# Reshaping a helical minibinder against a PqqD family protein

The target is an HPr-rel-A system PqqD family protein from Sphaerotilaceae, possibly a single domain of it: MLLSAAQSWVATPAAARLLAREFEDGTVCFDPQTSETLLLSHLSSFLLELWAQHPGRPMVHDELLAEVLAVDDSTADKDVAAELVAQALNELQRAGLVTHGGGA

The starting design is a 75-residue minibinder: PSEEEINKIKKQIGELFKDIIEELIKEEKEGESEEEEEEILEKVEKFASDLKKIFEERGMSSLSQALEIFRELLQ

This is the structural model for those sequences.
């Protein structure tokens, strides 16, 4: 049984070229090469900013969760936050903005 | 939404359009032609159309209205 707890994620080149502007309900993003537009949750856009600071760095779910919890002043349950990070990663993957880092 | 909130939204949308236009011009710099200008316009119009759909799907009608006003001014 292969569990994904140690599986790494990495931002794709598409994530690095997005133009983004934060609005009250989310971040509007535009890819100038594909002309695709999407609305990311604030959490998803926060995760992309982590990769903007560390281009090409693979990160695992627990590392991403730690970064989220480090800046989150809310009293949110850690289990809830972990599920929200997983949902954000899936949102980003469906948009082609992150992918699995190949086990490393 | 207040008139001040609507004006802030219009400004944010305008700034995003400006950033997008500038980046598209930068990417097409190697082309240097009237075809390039037409492609930029098509991409900007696609962005505006897609954004309107997103705002309407999310129930963000104030943002959709502000976008349509700004989009009409660009034409």
């Amino acid at each position: 049984m292969l569990l994904s707890a140690a599986q790494s994620w990495v931002a794709t080149p598409a994530a690095a070229r997005l133009l983004a502007r934060e609005f009250e309900d989310g971040t509007v993003c535009f890819d100038p090469q594909t002309s695709e537009t999407l609305l990311l949750s604030h959490l998803s856009s926060f995760l992309l900013e982590l990769w903007a600071q560390h281009p090409g760095r693979p990160m695992v779910h627990d590392e991403l969760l730690a970064e989220v919890l480090a800046v989150d002043d809310s009293t949110a349950d850690k289990d809830v936050a972990a599920e929200l990070v997983a949902q954000a990663l899936n949102e980003l993957q469906r948009a082609g903005l992150v992918t699995h880092g190949g086990g490393a | 939404p207040s008139e001040e909130e609507i004006n802030k939204i219009k400004k944010q949308i305008g700034e995003l359009f400006k950033d997008i236009i500038e980046e598209l011009i930068k990417e097409e710099k190697e082309g240097e032609s009237e075809e390039e200008e037409e492609e930029i316009l098509e991409k900007v119009e696609k962005f505006a159309s897609d954004l309107k759909k997103i705002f309407e799907e999310r129930g963000m009608s104030s943002l959709s209205q502000a976008l349509e006003i700004f989009r009409e001014l660009l034409q």

The site lies mostly on the target's strands, which present the hydrophobic Leu19, Phe23, Val28, Phe30, Leu38 and Leu39 alongside Arg21, Ser35, Glu36 and Thr37. A loop adds Pro32. The binder's first helix runs from target Phe23 past Arg21 to Pro32, while its second covers Val28, Phe30 and the stretch from Ser35 to Leu39.

Nothing here is measured in a lab: the structures are computed, and each effect is judged from the predicted interface. Every step makes substitutions in the binder, starting from the best design so far and comparing the result with it.

## Glu27Gln and Leu51Ala

Together, Glu27Gln and Leu51Ala give a predicted gain, and both are kept. Position 27, on the first helix, loses its charge but still rests against target Pro32. On the second helix, Leu51 lies against target Val28, whereas the alanine only grazes Thr37. Giving up a hydrophobic contact is not an obvious way to improve. A smaller residue may let the helix settle, or a neutral one may suit the proline better, but the two effects cannot be separated.

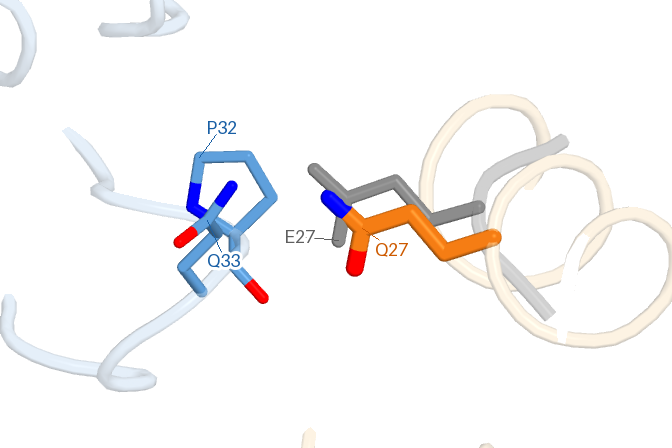
Glu27Gln beside target Pro32 and Gln33, with the old side chain in gray, the new one in orange and the target's residues in blue. The close-ups each come from a single predicted structure, whose polar contacts are dashed; a bond that most other predictions lack is treated as absent in the text.

## Ala51Tyr and Arg58Phe

Ala51Tyr with Arg58Phe produces a large predicted loss. The variant cannot be placed reliably on the target, so there are no new contacts to read. Tyrosine needs far more room than the alanine near target Thr37, and phenylalanine replaces a flexible, charged chain lying along target Leu39 with a rigid ring. Either could crowd the second helix.

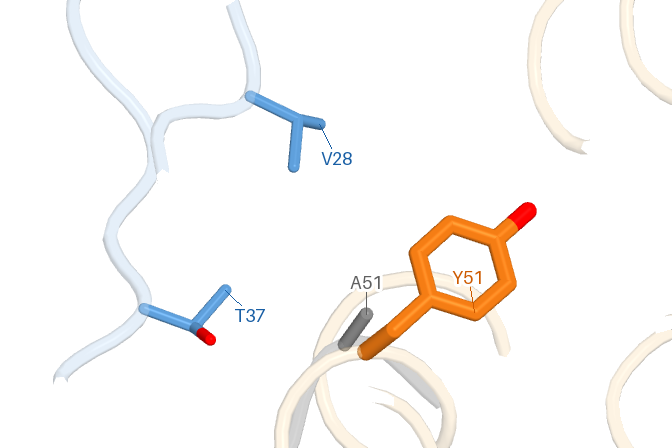
Ala51Tyr with target Val28 and Thr37.

## Glu23Asp, Lys46Arg and Phe47His

A large predicted loss follows Glu23Asp, Lys46Arg and Phe47His, and the binding mode becomes uncertain. All three positions touch the target in the best design so far. Glu23 reaches target Leu19 and Pro32, and aspartate is a carbon shorter. Lys46 hydrogen-bonds to the backbone of target Ser35 and forms a salt bridge with Glu36; arginine keeps the charge but alters the geometry. Phe47 sits on target Val28, Phe30 and Thr37, a largely nonpolar patch that probably suits histidine poorly. The blame cannot be apportioned.

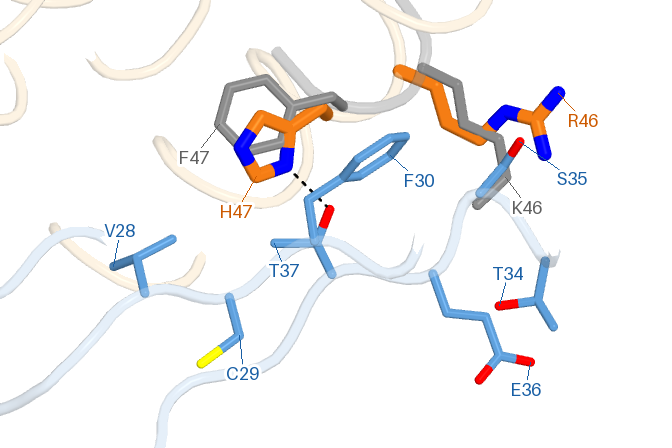
Phe47His and Lys46Arg, with target residues including Val28, Phe30, Ser35, Glu36 and Thr37.

## Ile9Thr, Gln27Met and Leu63Met

The prediction is essentially unchanged by Ile9Thr, Gln27Met and Leu63Met, and they are not adopted. The contacts hold steady too. Position 9 still brushes target Phe23, position 27 still meets Pro32, and methionine takes over from Leu63, on the third helix, against Phe23. These positions seem to have some latitude, unless opposing effects cancel.

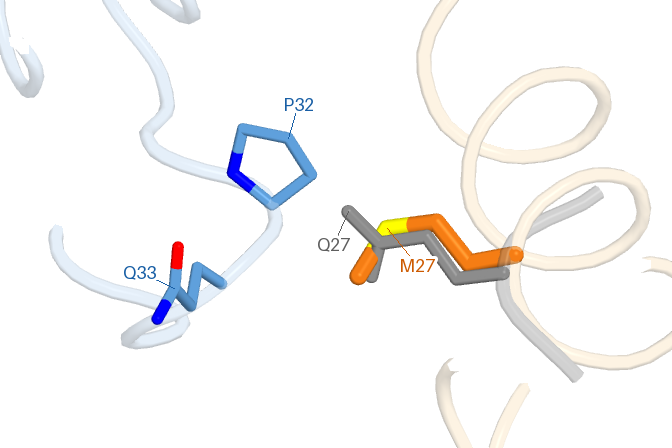
Gln27Met next to target Pro32 and Gln33.

## Ile13Thr and Lys46Val

Combining Ile13Thr and Lys46Val brings a large predicted loss. On the first helix, Ile13 sits firmly against target Phe23, and the smaller, polar threonine hardly reaches it. Valine at 46 has neither the length nor the amino group of lysine, so the hydrogen bond to target Ser35 and the salt bridge to Glu36 both disappear, leaving a faint touch on Ser35. Either change could account for the result.

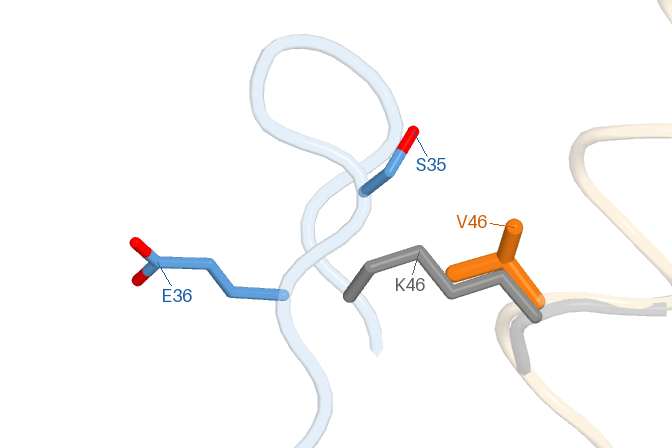
Lys46Val with target Ser35 and Glu36.

## Asp50Val, Ile54Ala and Arg58Leu

Asp50Val, Ile54Ala and Arg58Leu also amount to a large predicted loss, with no dependable model of the complex. They fall on successive turns of the second helix. Asp50 only skims target Ser35 and Thr37, but Ile54 spans Thr37, Leu38 and Leu39, and Arg58 adds cover on Leu39. Alanine is unlikely to fill the space left by isoleucine, which makes it a reasonable suspect, though the other two may contribute.

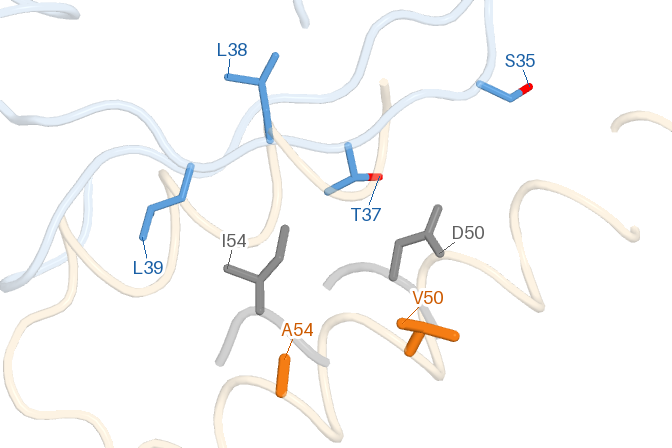
Ile54Ala and Asp50Val near target Ser35, Thr37, Leu38 and Leu39, with the variant laid onto the earlier design's pose.

## Ile13Leu

On its own, Ile13Leu yields a predicted gain and joins the best design so far. Leucine lies against target Phe23 just as isoleucine does. Elsewhere, binder Glu15 now packs against target Arg21, while Gln27 slips off Pro32, suggesting a small adjustment of the first helix. Leucine has the same size and hydrophobicity but branches farther from the backbone, which may fit the ring better and generally favors a helix.

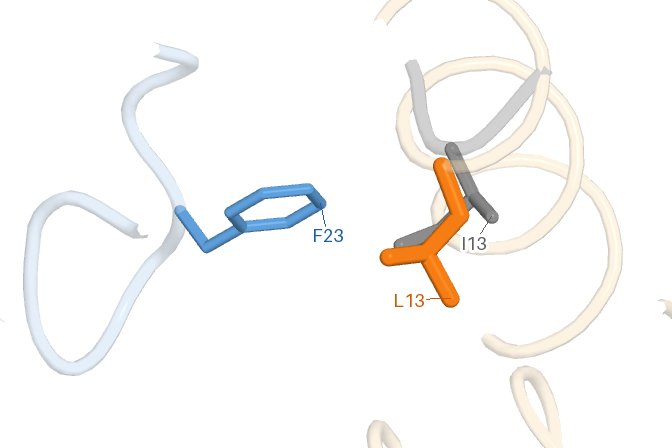
Ile13Leu against target Phe23.

## Leu16Phe, Ala48Leu and Ile54Leu

The result of Leu16Phe, Ala48Leu and Ile54Leu is a predicted loss. Phenylalanine keeps Leu16's contacts with target Leu19, Ala20, Arg21 and Val28, and adds Cys29. Position 48 stays off the interface, and Leu54 holds target Thr37 and Leu38 but lets go of Leu39. Binder Leu24 and Gln27 pick up target Phe30 and Pro32 respectively, while Glu15 loses its packing against Arg21. The added contacts evidently do not guarantee a better fit. The cost could lie at Leu39, in the larger ring, or within the binder at position 48.

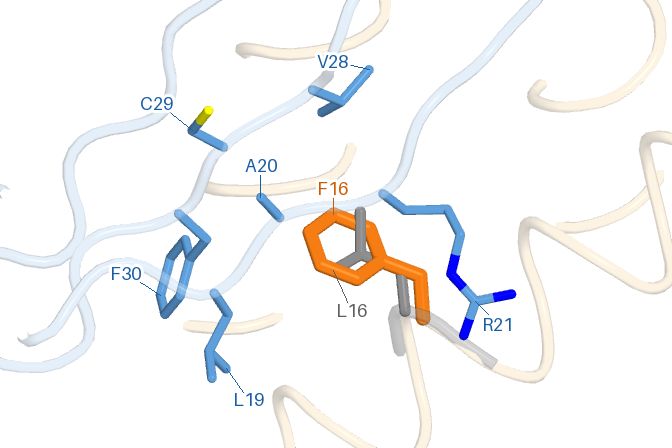
Leu16Phe among target Leu19, Ala20, Arg21, Val28, Cys29 and Phe30.

## Leu16Arg and Phe47Ile

Leu16Arg paired with Phe47Ile causes a large predicted loss, and the binder no longer finds a convincing position. Arginine would bring a positive charge into a mostly nonpolar spot beside the target's own Arg21. Isoleucine removes the ring that covers target Val28, Phe30 and Thr37. Both look unfavorable, and this step does not distinguish them.

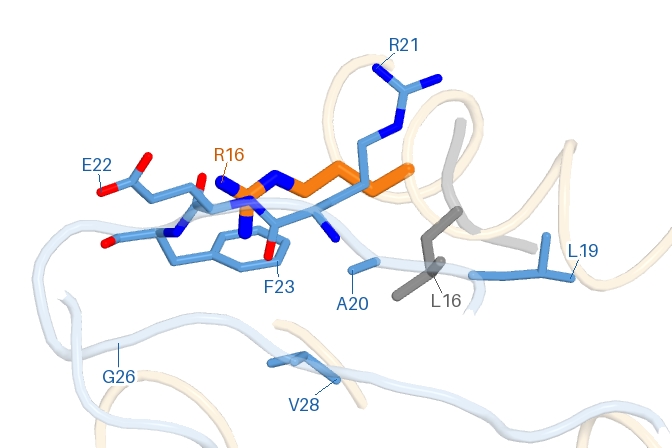
Leu16Arg, laid onto the earlier design's pose, with target residues including Leu19, Arg21, Phe23 and Val28.

## Val44Ala

Val44Ala alone is enough for a large predicted loss. Neither side chain makes lasting contact with the target, so the contacts do not explain it. Val44 lies about a turn from Phe47 on the second helix and may support the binder's own core, in which case trimming it could loosen the binding face.

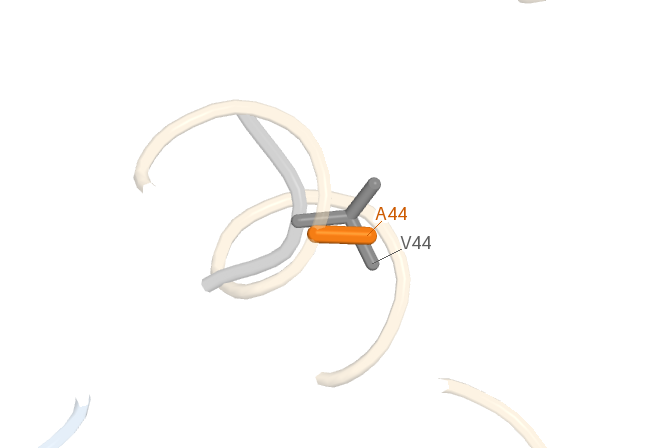
Val44Ala, with no target residue close enough to be drawn.

## Ile20Val

The conservative substitution Ile20Val comes out as a large predicted loss. Valine touches the same target residues, Leu19 and Phe30, so the identity of the partners offers no explanation. It is one carbon smaller, and the likely inference is that this part of the first helix needs the extra volume to pack tightly.

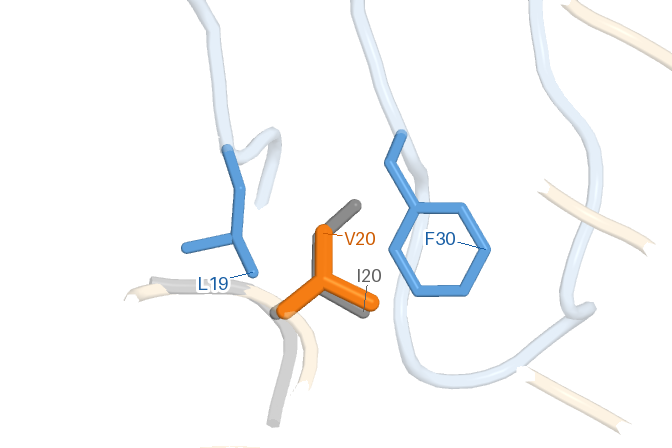
Ile20Val facing target Leu19 and Phe30.

## Phe47Ile

Made by itself, Phe47Ile gives a large predicted loss and leaves no trustworthy binding mode. Hydrophobicity alone therefore seems insufficient here: the broad, flat ring probably covers target Val28, Phe30 and Thr37 in a way a branched chain cannot. This substitution could also account for the earlier result with Leu16Arg, so the effect of that arginine remains unknown.

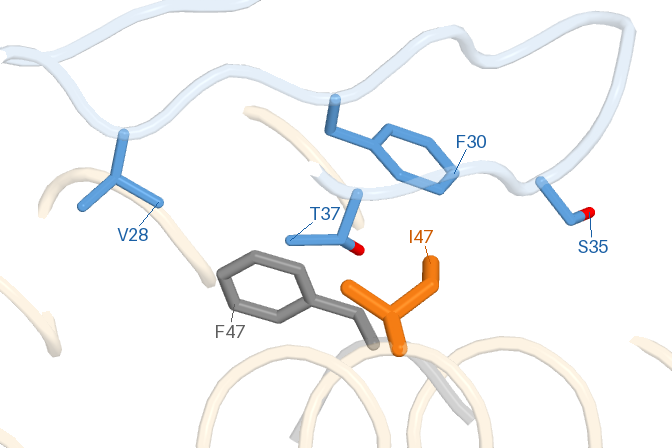
Phe47Ile with target Val28, Phe30, Ser35 and Thr37.

## Leu13Arg

With Leu13Arg the predicted loss is again large, and the complex cannot be modelled with confidence. Arginine can stack on aromatic rings, but here it replaces a compact side chain against target Phe23 with a long, charged one. Taken with the isoleucine and threonine variants, this suggests that position 13 needs a medium-sized, nonpolar residue.

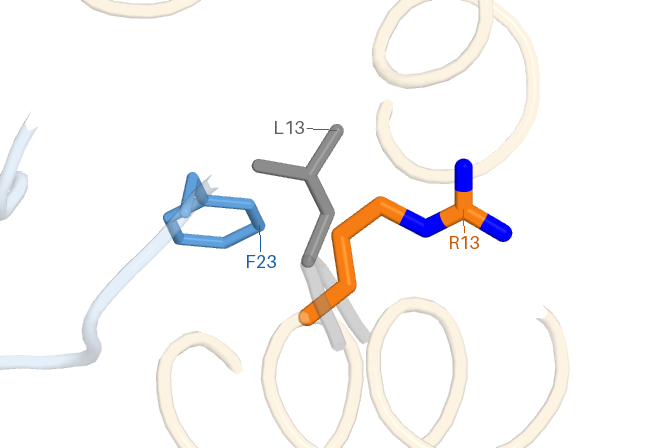
Leu13Arg beside target Phe23.

## Gln12Lys, Glu37Leu and Glu45Met

Gln12Lys, Glu37Leu and Glu45Met deliver a predicted gain, and all are carried forward. Gln12 rests on target Phe23; lysine keeps that contact, lies along Arg21 and hydrogen-bonds to the backbone of Glu22. Binder Glu15 gives up its packing against Arg21, though it still forms a salt bridge there. Positions 37 and 45, on the second helix, stay clear of the target before and after. Lysine's longer reach is the visible explanation, but removing two negative charges from an acidic binder may matter too.

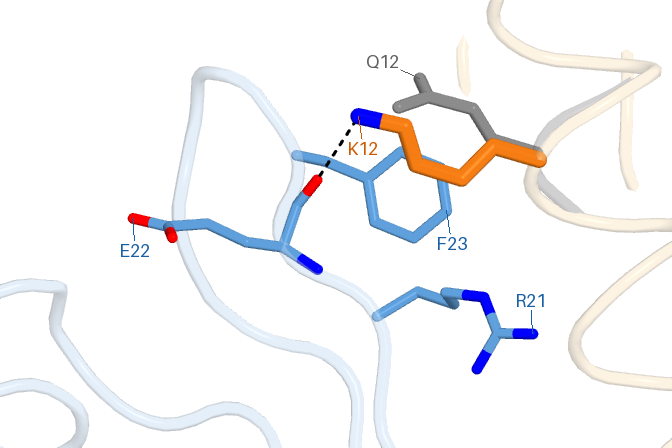
Gln12Lys with target Arg21, Glu22 and Phe23.

## Ile9Met

Ile9Met leads to a predicted loss. Isoleucine only grazes target Phe23, and methionine does the same while also brushing Glu24. Binder Phe55 gains contact with target Phe23, but Met60, in the loop after the second helix, parts from Leu39. The longer chain may nudge the packing at this end of the binder, although the contacts do not settle the cause.

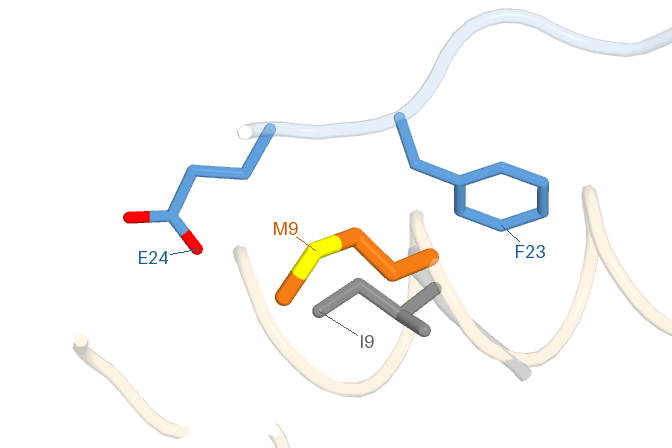
Ile9Met near target Phe23 and Glu24.

## Leu13Gln, Ile20Gly and Phe47Ile

A large predicted loss accompanies Leu13Gln, Ile20Gly and Phe47Ile, with no credible placement on the target. Glutamine puts a polar group where leucine meets target Phe23. Glycine removes the side chain facing Leu19 and Phe30 and tends to weaken a helix. Since Phe47Ile is this damaging alone, the step says little about the other two.

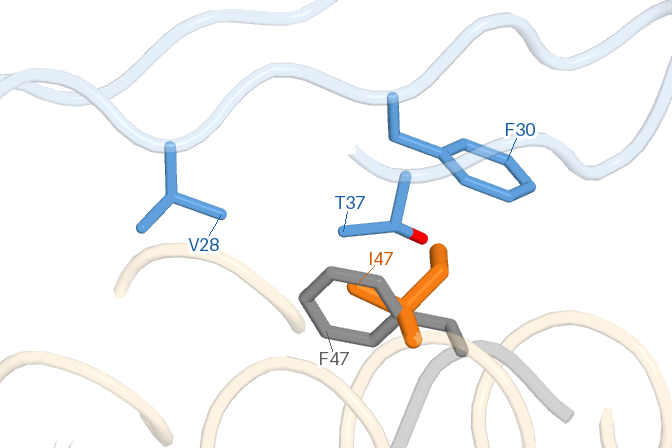
Phe47Ile with target Val28, Phe30 and Thr37.

## What the target asks of a binder

The best design overall carries Gln12Lys, Ile13Leu, Glu27Gln, Glu37Leu, Glu45Met and Leu51Ala. It shows a large predicted gain over the start, and its interface is modelled with confidence.

Its sequence is: PSEEEINKIKKKLGELFKDIIEELIKQEKEGESEEELEEILEKVMKFASDAKKIFEERGMSSLSQALEIFRELLQ

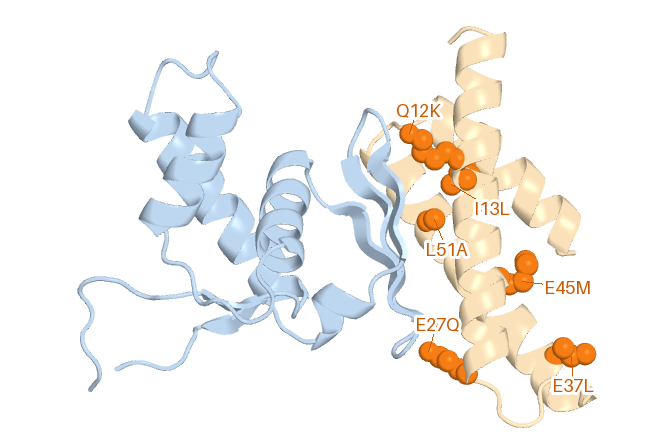
The final complex, with the target in pale blue, the binder in pale orange and the side chains that differ from the start as orange spheres.

The predictions favor closely fitted hydrophobic side chains on the target's strands. The firmest evidence is for phenylalanine at binder position 47 over target Val28, Phe30 and Thr37, isoleucine at 20 against Leu19 and Phe30, and leucine at 13 against Phe23. Binder Leu16 and Ile54 extend this surface, and the favored design has a small residue at 51, though these are tested only in combinations.

Around that center, the favored design uses long, charged side chains. Binder Lys12 reaches the backbone of target Glu22, Lys46 engages Ser35 and Glu36, Glu15 and Asp19 pair with Arg21, and Arg58 lies along Leu39. Their individual contributions are not isolated.

The predictions argue against putting a charge at 13, shrinking position 20, trading the ring at 47 for a branched chain, or placing methionine at 9. They also favor keeping Val44, which may hold the binding face in shape without touching the target.